A histidine stands out on this target, set in a helix between a proline and a cysteine in the Cys-Pro-His-Cys motif. Its ring can both pack against other side chains and form hydrogen bonds. The target is a glutaredoxin domain-containing protein from Heyndrickxia oleronia, and the binder was an antibody Fv. Every structure and effect described here was predicted, and none was measured.

Target sequence: MKITVYSSDTCPHCVSLKKWLKNNQIDYIEKNVKKAKFAEELQNKGIKVIPYMTIEDENTKEVDSFVGFNPKILAERLL

Starting heavy and light chains: VH: QVQLQESGPGLVAPSQSLSITCTVSGFTLSDADINWVRQPPGKGLEWLGMIWGEDFTSYNSALKSRLSISKDNSKSQVFLKMNSLHTDDTARYYCAREEYSALLYWGQGTTLTVSS VL: DIVLTQSPASLSASVGETVTITCRASGNAYNILAWYQQKQGKSPQLLVYSDGNLADGVPSRFSGSGSGTQYSLKINSLQPEDFGSYYCQHHSFLSTTFGGGTKLEIK

Structure prediction before any mutation:
């Protein structure tokens, strides 16, 4: 399972999501949108709100995506 | 302590160009998101654009063709340029630093009057 | 782009009254909704940020609430220093939008 989070340090919801992932011992790759490369990735996807999280199943290559921070939904998905 | 201060020409004729400088202190400019906001006399706040990272910019779509934001990290300065001025561009111009997905730190603003 | 419609445009109230100002978003703002106070001749000051959190030093008589497309700022027991203009704001990582403002005047 490969988890990627697009975020920034000035975004309260991003801070909450990263804390939640750490507290649940879930590893993730962070893509900080203050880097032009990662901001452009979100623009190309039409995503306007951060945090934006993807979960890739490494076996099936299926990708789920999540906008914002909803701990109940994340707990149901990542149990 | 975080500070932002705007400086500009004060009075400019129509059709000319505006250049306003935001000088910052108390933080590293290259780590910050700086926004420009204006307020016409007696009216509301209007976002103009922002700059962050390696000079990555975004602009108010209604004004984009006339706006340019740049910065010099070594001088701790952000620049707002606006071309083809109209009398409707008369306003107080602010720079502000983002925190909490909001504009937490504001300069005092500088007044621009566009008049014949 | 999200459009914020703020109401009322102006409001008269007496010291000690409780007032509510509303901000309607044209789409889901994800509770990334801020409120600012601006006193005449001064820069805006942040009151409330995402999820209704109060900024440091803001009195507890101010509260922000809402979700989705409907948000409000409530000011309990108005004080003389609370008269001025109020703005809501939504921030995406690429842009910012302000409401049209509410002028709060002494009655």
């Amino acid at each position: 399972m490969k988890i990627t989070v697009y975020s920034s340090d000035t975004c309260p919801h991003c801070v909450s999501l990263k804390k939640w992932l750490k507290n649940n011992q879930i590893d993730y790759i962070e893509k900080n949108v203050k880097k032009a490369k990662f901001a452009e990735e979100l623009q190309n996807k039409g995503i306007k709100v951060i945090p934006y999280m993807t979960i890739e199943d490494e076996n099936t290559k299926e990708v789920d995506s999540f906008v914002g921070f909803n701990p109940k939904i994340l707990a149901e998905r990542l149990l | 302590q975080v500070q932002l201060q705007e400086s500009g020409p004060g009075l400019v004729a129509p059709s000319q160009s505006l250049s306003i400088t935001c000088t910052v202190s108390g933080f590293t400019l290259s780590d910050a998101d700086i926004n420009w906001v204006r307020q016409p006399p007696g009216k509301g706040l209007e976002w103009l654009g922002m700059i962050w990272g390696e000079d990555f910019t975004s602009y108010n779509s209604a004004l984009k063709s006339r706006l340019s934001i740049s910065k010099d990290n070594s001088k701790s300065q952000v620049f707002l340029k606006m071309n083809s001025l109209h009398t409707d561009d008369t306003a107080r111009y602010y720079c502000a630093r983002e925190e909490y997905s909001a504009l937490l730190y504001w300069g005092q603003g500088t007044t621009l009057t566009v008049s014949s | 782009d999200i459009v914020l419609t703020q109401s009322p445009a102006s409001l008269s109230a007496s010291v000690g009254e409780t007032v509510t100002i509303t901000c309607r978003a044209s789409g889901n703002a994800y509770n990334i909704l801020a409120w600012y106070q601006q006193k005449q001749g001064k820069s805006p000051q942040l009151l409330v940020y995402s999820d209704g959190n109060l900024a440091d030093g803001v009195p507890s008589r101010f509260s922000g609430s809402g979700s989705g497309t409907q948000y409000s700022l409530k000011i309990n027991s108005l004080q003389p220093e609370d008269f001025g203009s109020y703005y809501c704001q939504h921030h995406s990582f690429l842009s910012t939008t302000f409401g049209g403002g509410t002028k709060l005047e002494i009655k």

Residues are numbered sequentially along each chain, not by an antibody scheme. Each round altered the incumbent, the best design up to that point.

## Round 1: light-chain position 50

The change was light-chain S50L, and the predicted hold on the target became much looser. In CDR-L2, serine had only grazed target P12 and H13, whereas leucine packed against both. However, heavy-chain W52 lost its hydrogen bond to the target V33 backbone, and heavy-chain Y100 and S101 lost their backbone bonds to target T10. Leucine's bulk may have pushed the antibody out of position.

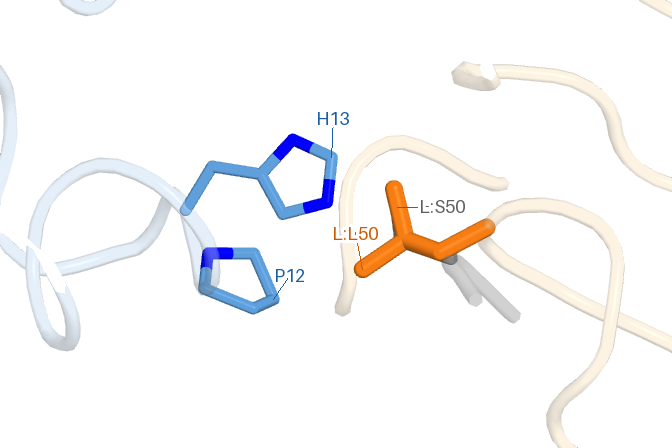
Light-chain S50L beside target P12 and H13, with the old side chain gray, the new one orange and target residues blue. These views use one predicted model apiece and draw its polar contacts as dashes; the text counts only contacts that most of the models share.

## Round 2: heavy-chain position 100

Given heavy-chain Y100H, the variant was expected to bind about as well as the incumbent, which was retained. This CDR-H3 residue bonded to target T10 backbone to backbone, a contact that histidine preserved. Heavy-chain W52 lost its bond to target V33 at no evident net cost.

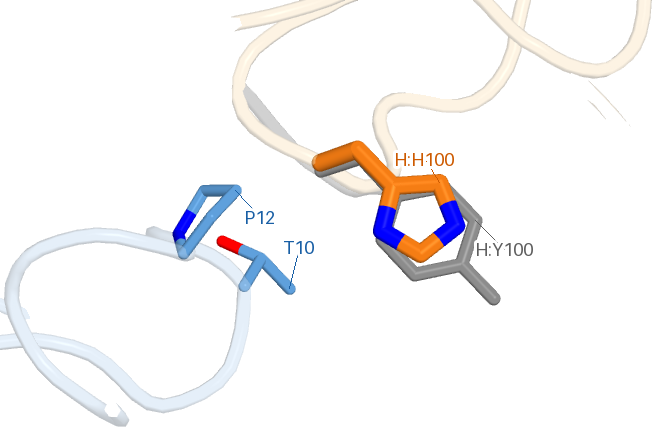
Heavy-chain Y100H with target T10 and P12.

## Round 3: heavy-chain positions 98 and 101

The predicted effect of heavy-chain E98Q+S101Y on binding was strongly unfavorable. In CDR-H3, glutamine dropped the hydrogen bond that glutamate had made to target T10. Tyrosine packed against target C11 and I50 but gave up serine's backbone bond to T10. Heavy-chain D31, W52 and Y100 lost hydrogen bonds too. New packing apparently could not repay these polar losses, though neither replacement could be blamed alone.

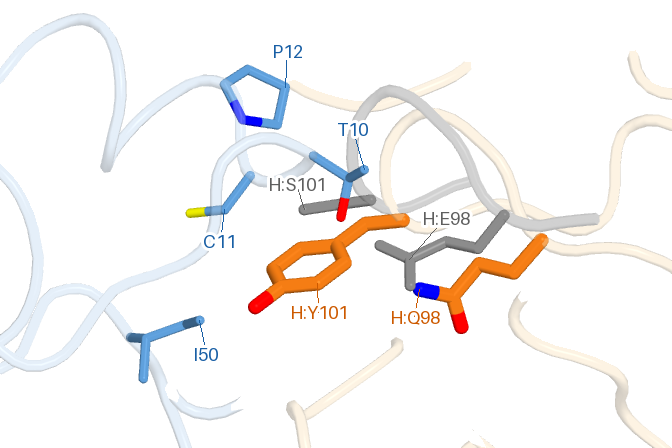
Heavy-chain E98Q+S101Y with target T10, C11, P12 and I50.

## Round 4: light-chain position 31

Introduced into the binder, light-chain N31R improved the predicted affinity, and the variant became the incumbent. Asparagine in CDR-L1 had scarcely reached target H13. Arginine packed against it and hydrogen-bonded to the backbone of target F69. Its long side chain probably suited the spot because it could lie along the ring and still deliver a donor to the backbone beyond.

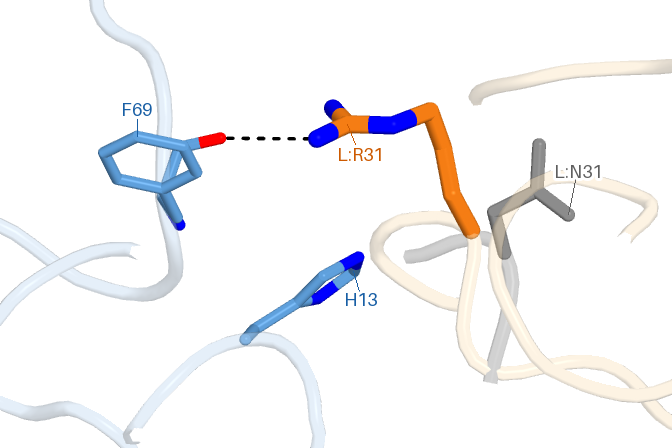
Light-chain N31R with target H13 and F69.

## Round 5: heavy-chain 101 and light-chain 51

With heavy-chain S101G + light-chain D51I, the modelled grip loosened greatly. Glycine kept the backbone bond to target T10, but isoleucine in CDR-L2 lost both the hydrogen bond and the packing that aspartate had with target H13. Light-chain R31 traded its earlier contacts for a backbone bond to H13. Removing the histidine's polar partner was a plausible cause, although glycine's flexibility may have contributed.

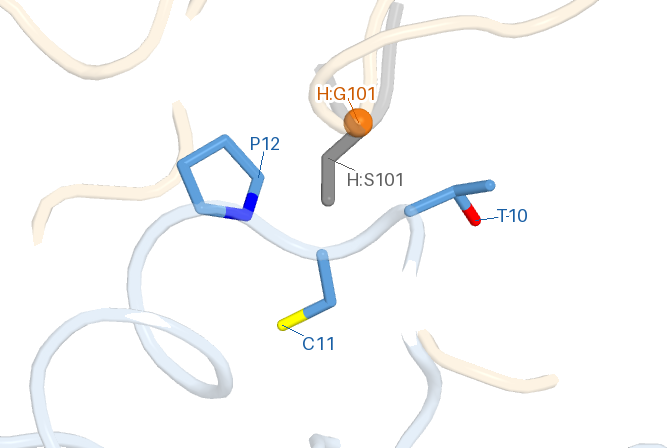
Heavy-chain S101G with target T10, C11 and P12.

## Round 6: light-chain position 32

Light-chain I32L was expected to leave the variant far short of the incumbent in binding. Isoleucine in CDR-L1 had lightly brushed target H13, V49 and I50; leucine packed on H13. Meanwhile, light-chain R31 lost its contacts with target H13 and F69, and heavy-chain E98 its bond to target T10. Merely moving a side-chain branch seemed to unsettle the interface.

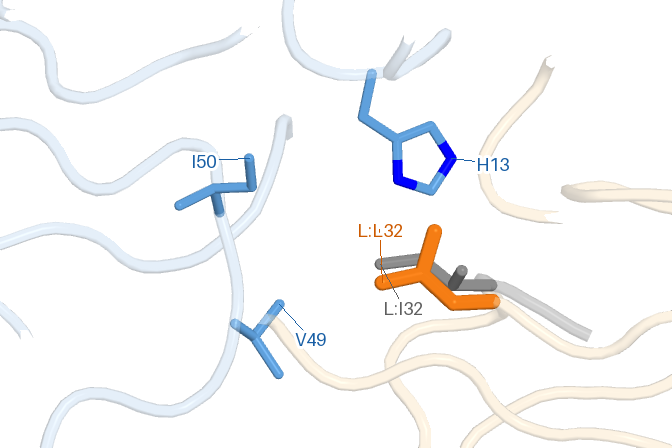
Light-chain I32L with target H13, V49 and I50.

## Round 7: heavy-chain 99 and light-chain 30

For heavy-chain E99S + light-chain Y30R, the computed effect on binding was highly unfavorable. Serine in CDR-H3 skimmed target T10, as glutamate had. Arginine in CDR-L1 packed on target V49 and V67 like the tyrosine before it, but brought a charge to a hydrophobic patch. Light-chain R31 let go of target H13 and F69, and heavy-chain S101 lost its bond to T10. Adjacent arginines may have been a poor fit, but their effect was not isolated.

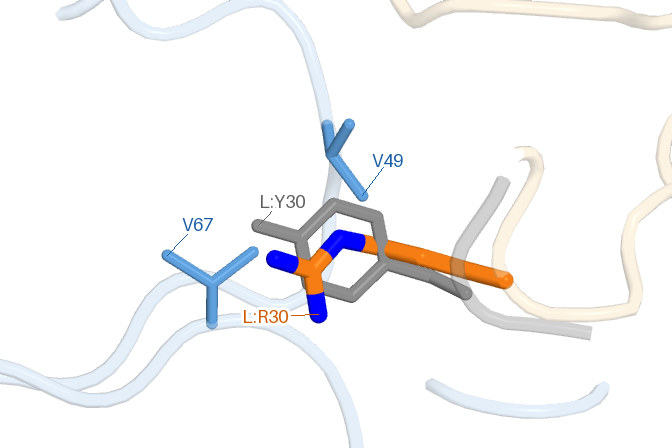
Light-chain Y30R with target V49 and V67.

## Round 8: heavy-chain 33 and light-chain 50

Introducing heavy-chain D33E + light-chain S50T raised the predicted affinity, and both were carried forward. Glutamate in CDR-H1 gave up aspartate's salt bridge to target K34 and found no steady partner. Threonine packed on target P12 and H13, which serine had hardly reached, and light-chain R31 gained a hydrogen bond to H13. Compact packing could explain the gain, though credit belonged to the pair. The salt bridge was evidently dispensable here.

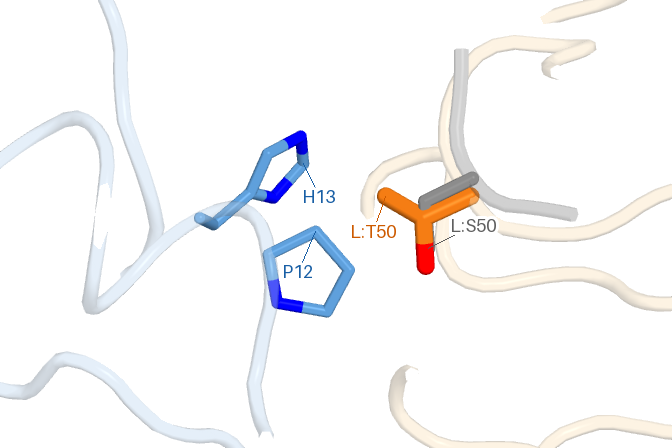
Light-chain S50T with target P12 and H13.

## Round 9: heavy-chain 52 and light-chain 90

The change was heavy-chain W52Y + light-chain H90D, and the predicted hold became looser. Tyrosine in CDR-H2 kept tryptophan's packing on target V33 and K34, while aspartate in CDR-L3 lost histidine's faint contact with target V49. Heavy-chain E54 gained a backbone bond to K34, but hydrogen bonds from heavy-chain E98 to target T10 and light-chain R31 to target H13 disappeared. Those indirect losses may have outweighed the gain.

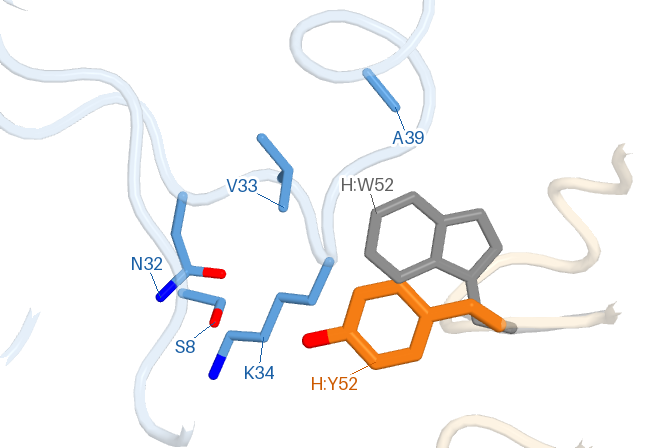
Heavy-chain W52Y with target S8, N32, V33, K34 and A39.

## Round 10: heavy-chain position 100

Given heavy-chain Y100N, the variant was expected to bind less well than the incumbent. Asparagine kept the backbone bond to target T10 and added packing on P12. Heavy-chain E33 took over from E98 in bonding to T10, and heavy-chain E54 gained bonds to target K34 and A36. These contacts did not explain the decline. Since histidine had been tolerated, a ring here may have helped shape the loop.

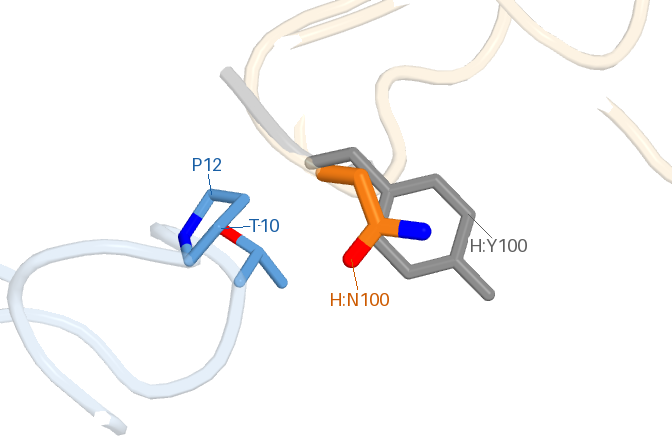
Heavy-chain Y100N with target T10 and P12.

## Round 11: light-chain position 32

The predicted effect of light-chain I32L on the current incumbent was strongly unfavorable. Leucine now packed on target V49, replacing isoleucine's glancing contacts with H13, V49 and I50. Nothing was lost elsewhere, so contacts left the drop unexplained. Two poor results suggested that isoleucine's shape supported the antibody's own loop.

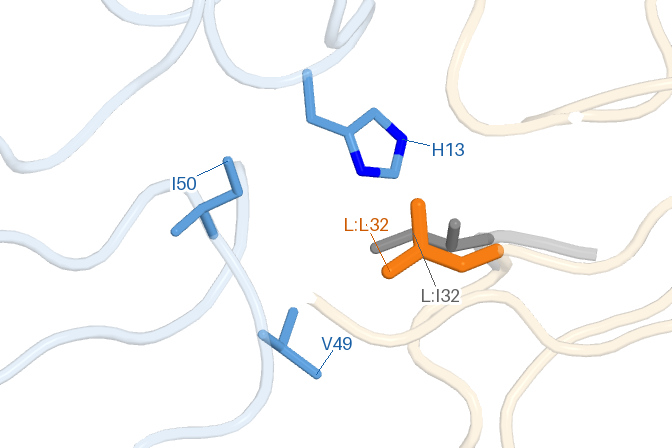
Light-chain I32L with target H13, V49 and I50.

## Round 12: heavy-chain 101 and light-chain 93

Together, heavy-chain S101R + light-chain F93Y severely compromised the predicted affinity. Arginine packed on target C11, where serine had lain loosely beside T10, C11 and P12. In CDR-L3, phenylalanine had nestled among target V33, A39, L42, K48 and I50. Tyrosine left V33, added packing on I47, and hydrogen-bonded to the Q43 and I47 backbones. Elsewhere, heavy-chain F56 left target E40, and light-chain R31 lost its bonds to target H13 and F69. Either larger side chain could have shifted the antibody.

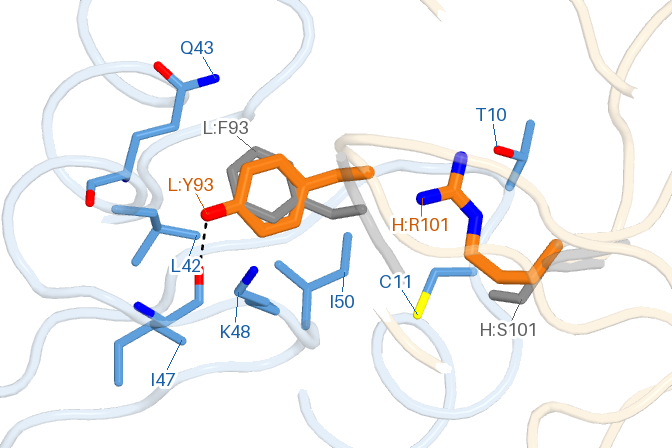
Light-chain F93Y + heavy-chain S101R with target T10, C11, L42, Q43, I47, K48 and I50.

## Round 13: light-chain position 50

With light-chain T50V, the modelled hold tightened, making this the new incumbent. Valine packed on target P12 and H13 as threonine had, with a methyl in place of the hydroxyl. Heavy-chain E54 gained bonds to the target K34 and A36 backbones, and light-chain S92 moved its packing from target K48 to V49. Considering leucine's earlier result, the site seemed to favor a nonpolar side chain only if it was compact.

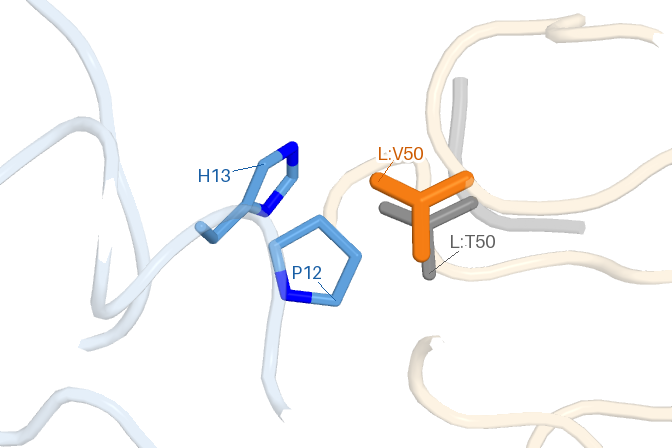
Light-chain T50V with target P12 and H13.

## Round 14: heavy-chain 98 and light-chain 32

Given heavy-chain E98S + light-chain I32L, binding was expected to fall far below the incumbent's. Serine, probably too short, lost glutamate's bond to target T10, and leucine again exchanged isoleucine's light contacts for packing on target V49. Heavy-chain D31 lost its bond to target K34, and light-chain S92 detached from target V49 and I50. Because I32L had twice done badly alone, serine's share was uncertain.

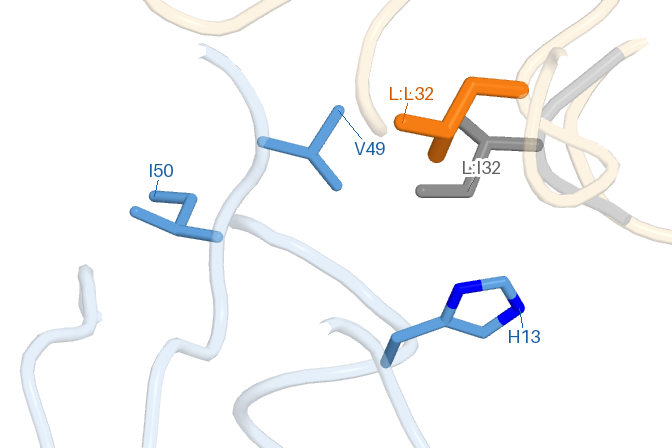
Light-chain I32L with target H13, V49 and I50.

## Round 15: light-chain positions 31 and 49

The computed effect of light-chain R31L+Y49E on binding was very unfavorable. Leucine only brushed target H13 and could not reproduce arginine's bond to target F69. In the framework, glutamate lost tyrosine's slight contact with target P12. Light-chain V50 also left H13, and contacts around target T10, A36 and K48 were reshuffled. The result fitted arginine's earlier benefit, although Y49E may have added to the damage.

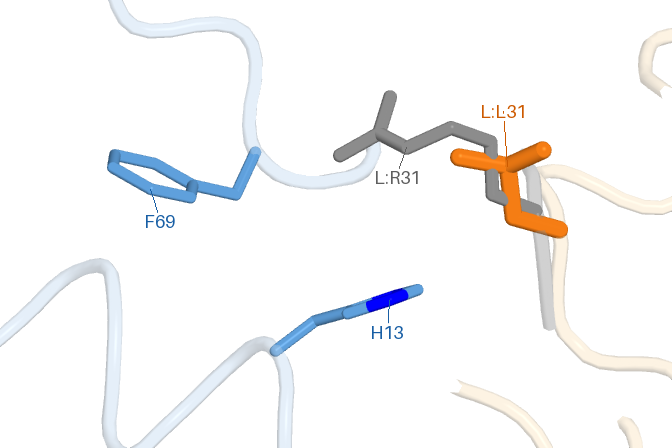
Light-chain R31L with target H13 and F69.

## Round 16: light-chain position 92

Introduced into the binder, light-chain S92G lowered the predicted affinity. Serine in CDR-L3 had packed on target V49 and hydrogen-bonded to the I50 backbone; glycine merely grazed target K48. Light-chain F93 gained contacts with K48 and V49, but light-chain L94 and S95 lost their backbone bonds to K48. Serine probably kept this loop aligned with the target's.

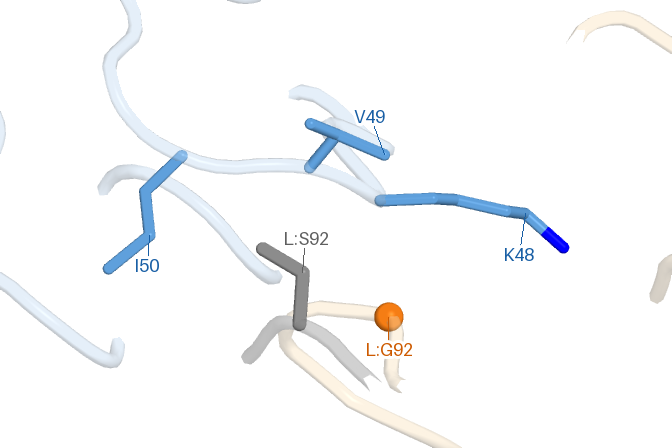
Light-chain S92G with target K48, V49 and I50.

## What the target wanted

The best design came from round 13 and differed from the start by heavy-chain D33E + light-chain N31R+S50V. It was predicted to bind far better, with a confidently modelled interface.

Final sequences: VH: QVQLQESGPGLVAPSQSLSITCTVSGFTLSDAEINWVRQPPGKGLEWLGMIWGEDFTSYNSALKSRLSISKDNSKSQVFLKMNSLHTDDTARYYCAREEYSALLYWGQGTTLTVSS VL: DIVLTQSPASLSASVGETVTITCRASGNAYRILAWYQQKQGKSPQLLVYVDGNLADGVPSRFSGSGSGTQYSLKINSLQPEDFGSYYCQHHSFLSTTFGGGTKLEIK

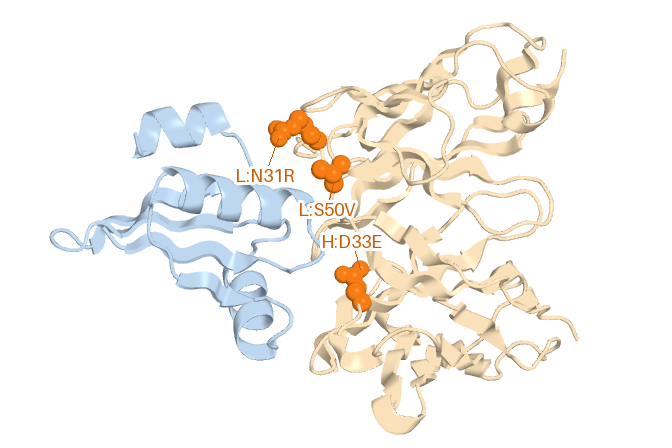
The final complex, with the target pale blue, the binder pale orange and side chains that differ from the start as orange spheres.

The predictions favored surrounding target P12 and H13 with a long hydrogen-bond donor at light-chain 31, a compact nonpolar residue at light-chain 50, and the original polar D51. At target T10, they favored keeping heavy-chain E98 as a hydrogen-bond partner and a ring at heavy-chain 100. Light-chain S92, L94 and S95 secured the target backbone at K48 and I50.

Aromatic residues covered the hydrophobic surfaces: light-chain Y30 on target V49 and V67, light-chain F93 among target V33, A39, L42 and I50, and heavy-chain W52 and F56 on target V33 and the A39 helix. Evidence for keeping these came only from contacts and paired replacements.

The predictions argued against leucine at light-chain 32 or 50, glycine at light-chain 92, asparagine at heavy-chain 100 and, less certainly, bulk at heavy-chain 101. Above all, they favored added packing that left the hydrogen bonds around target T10 and H13 intact.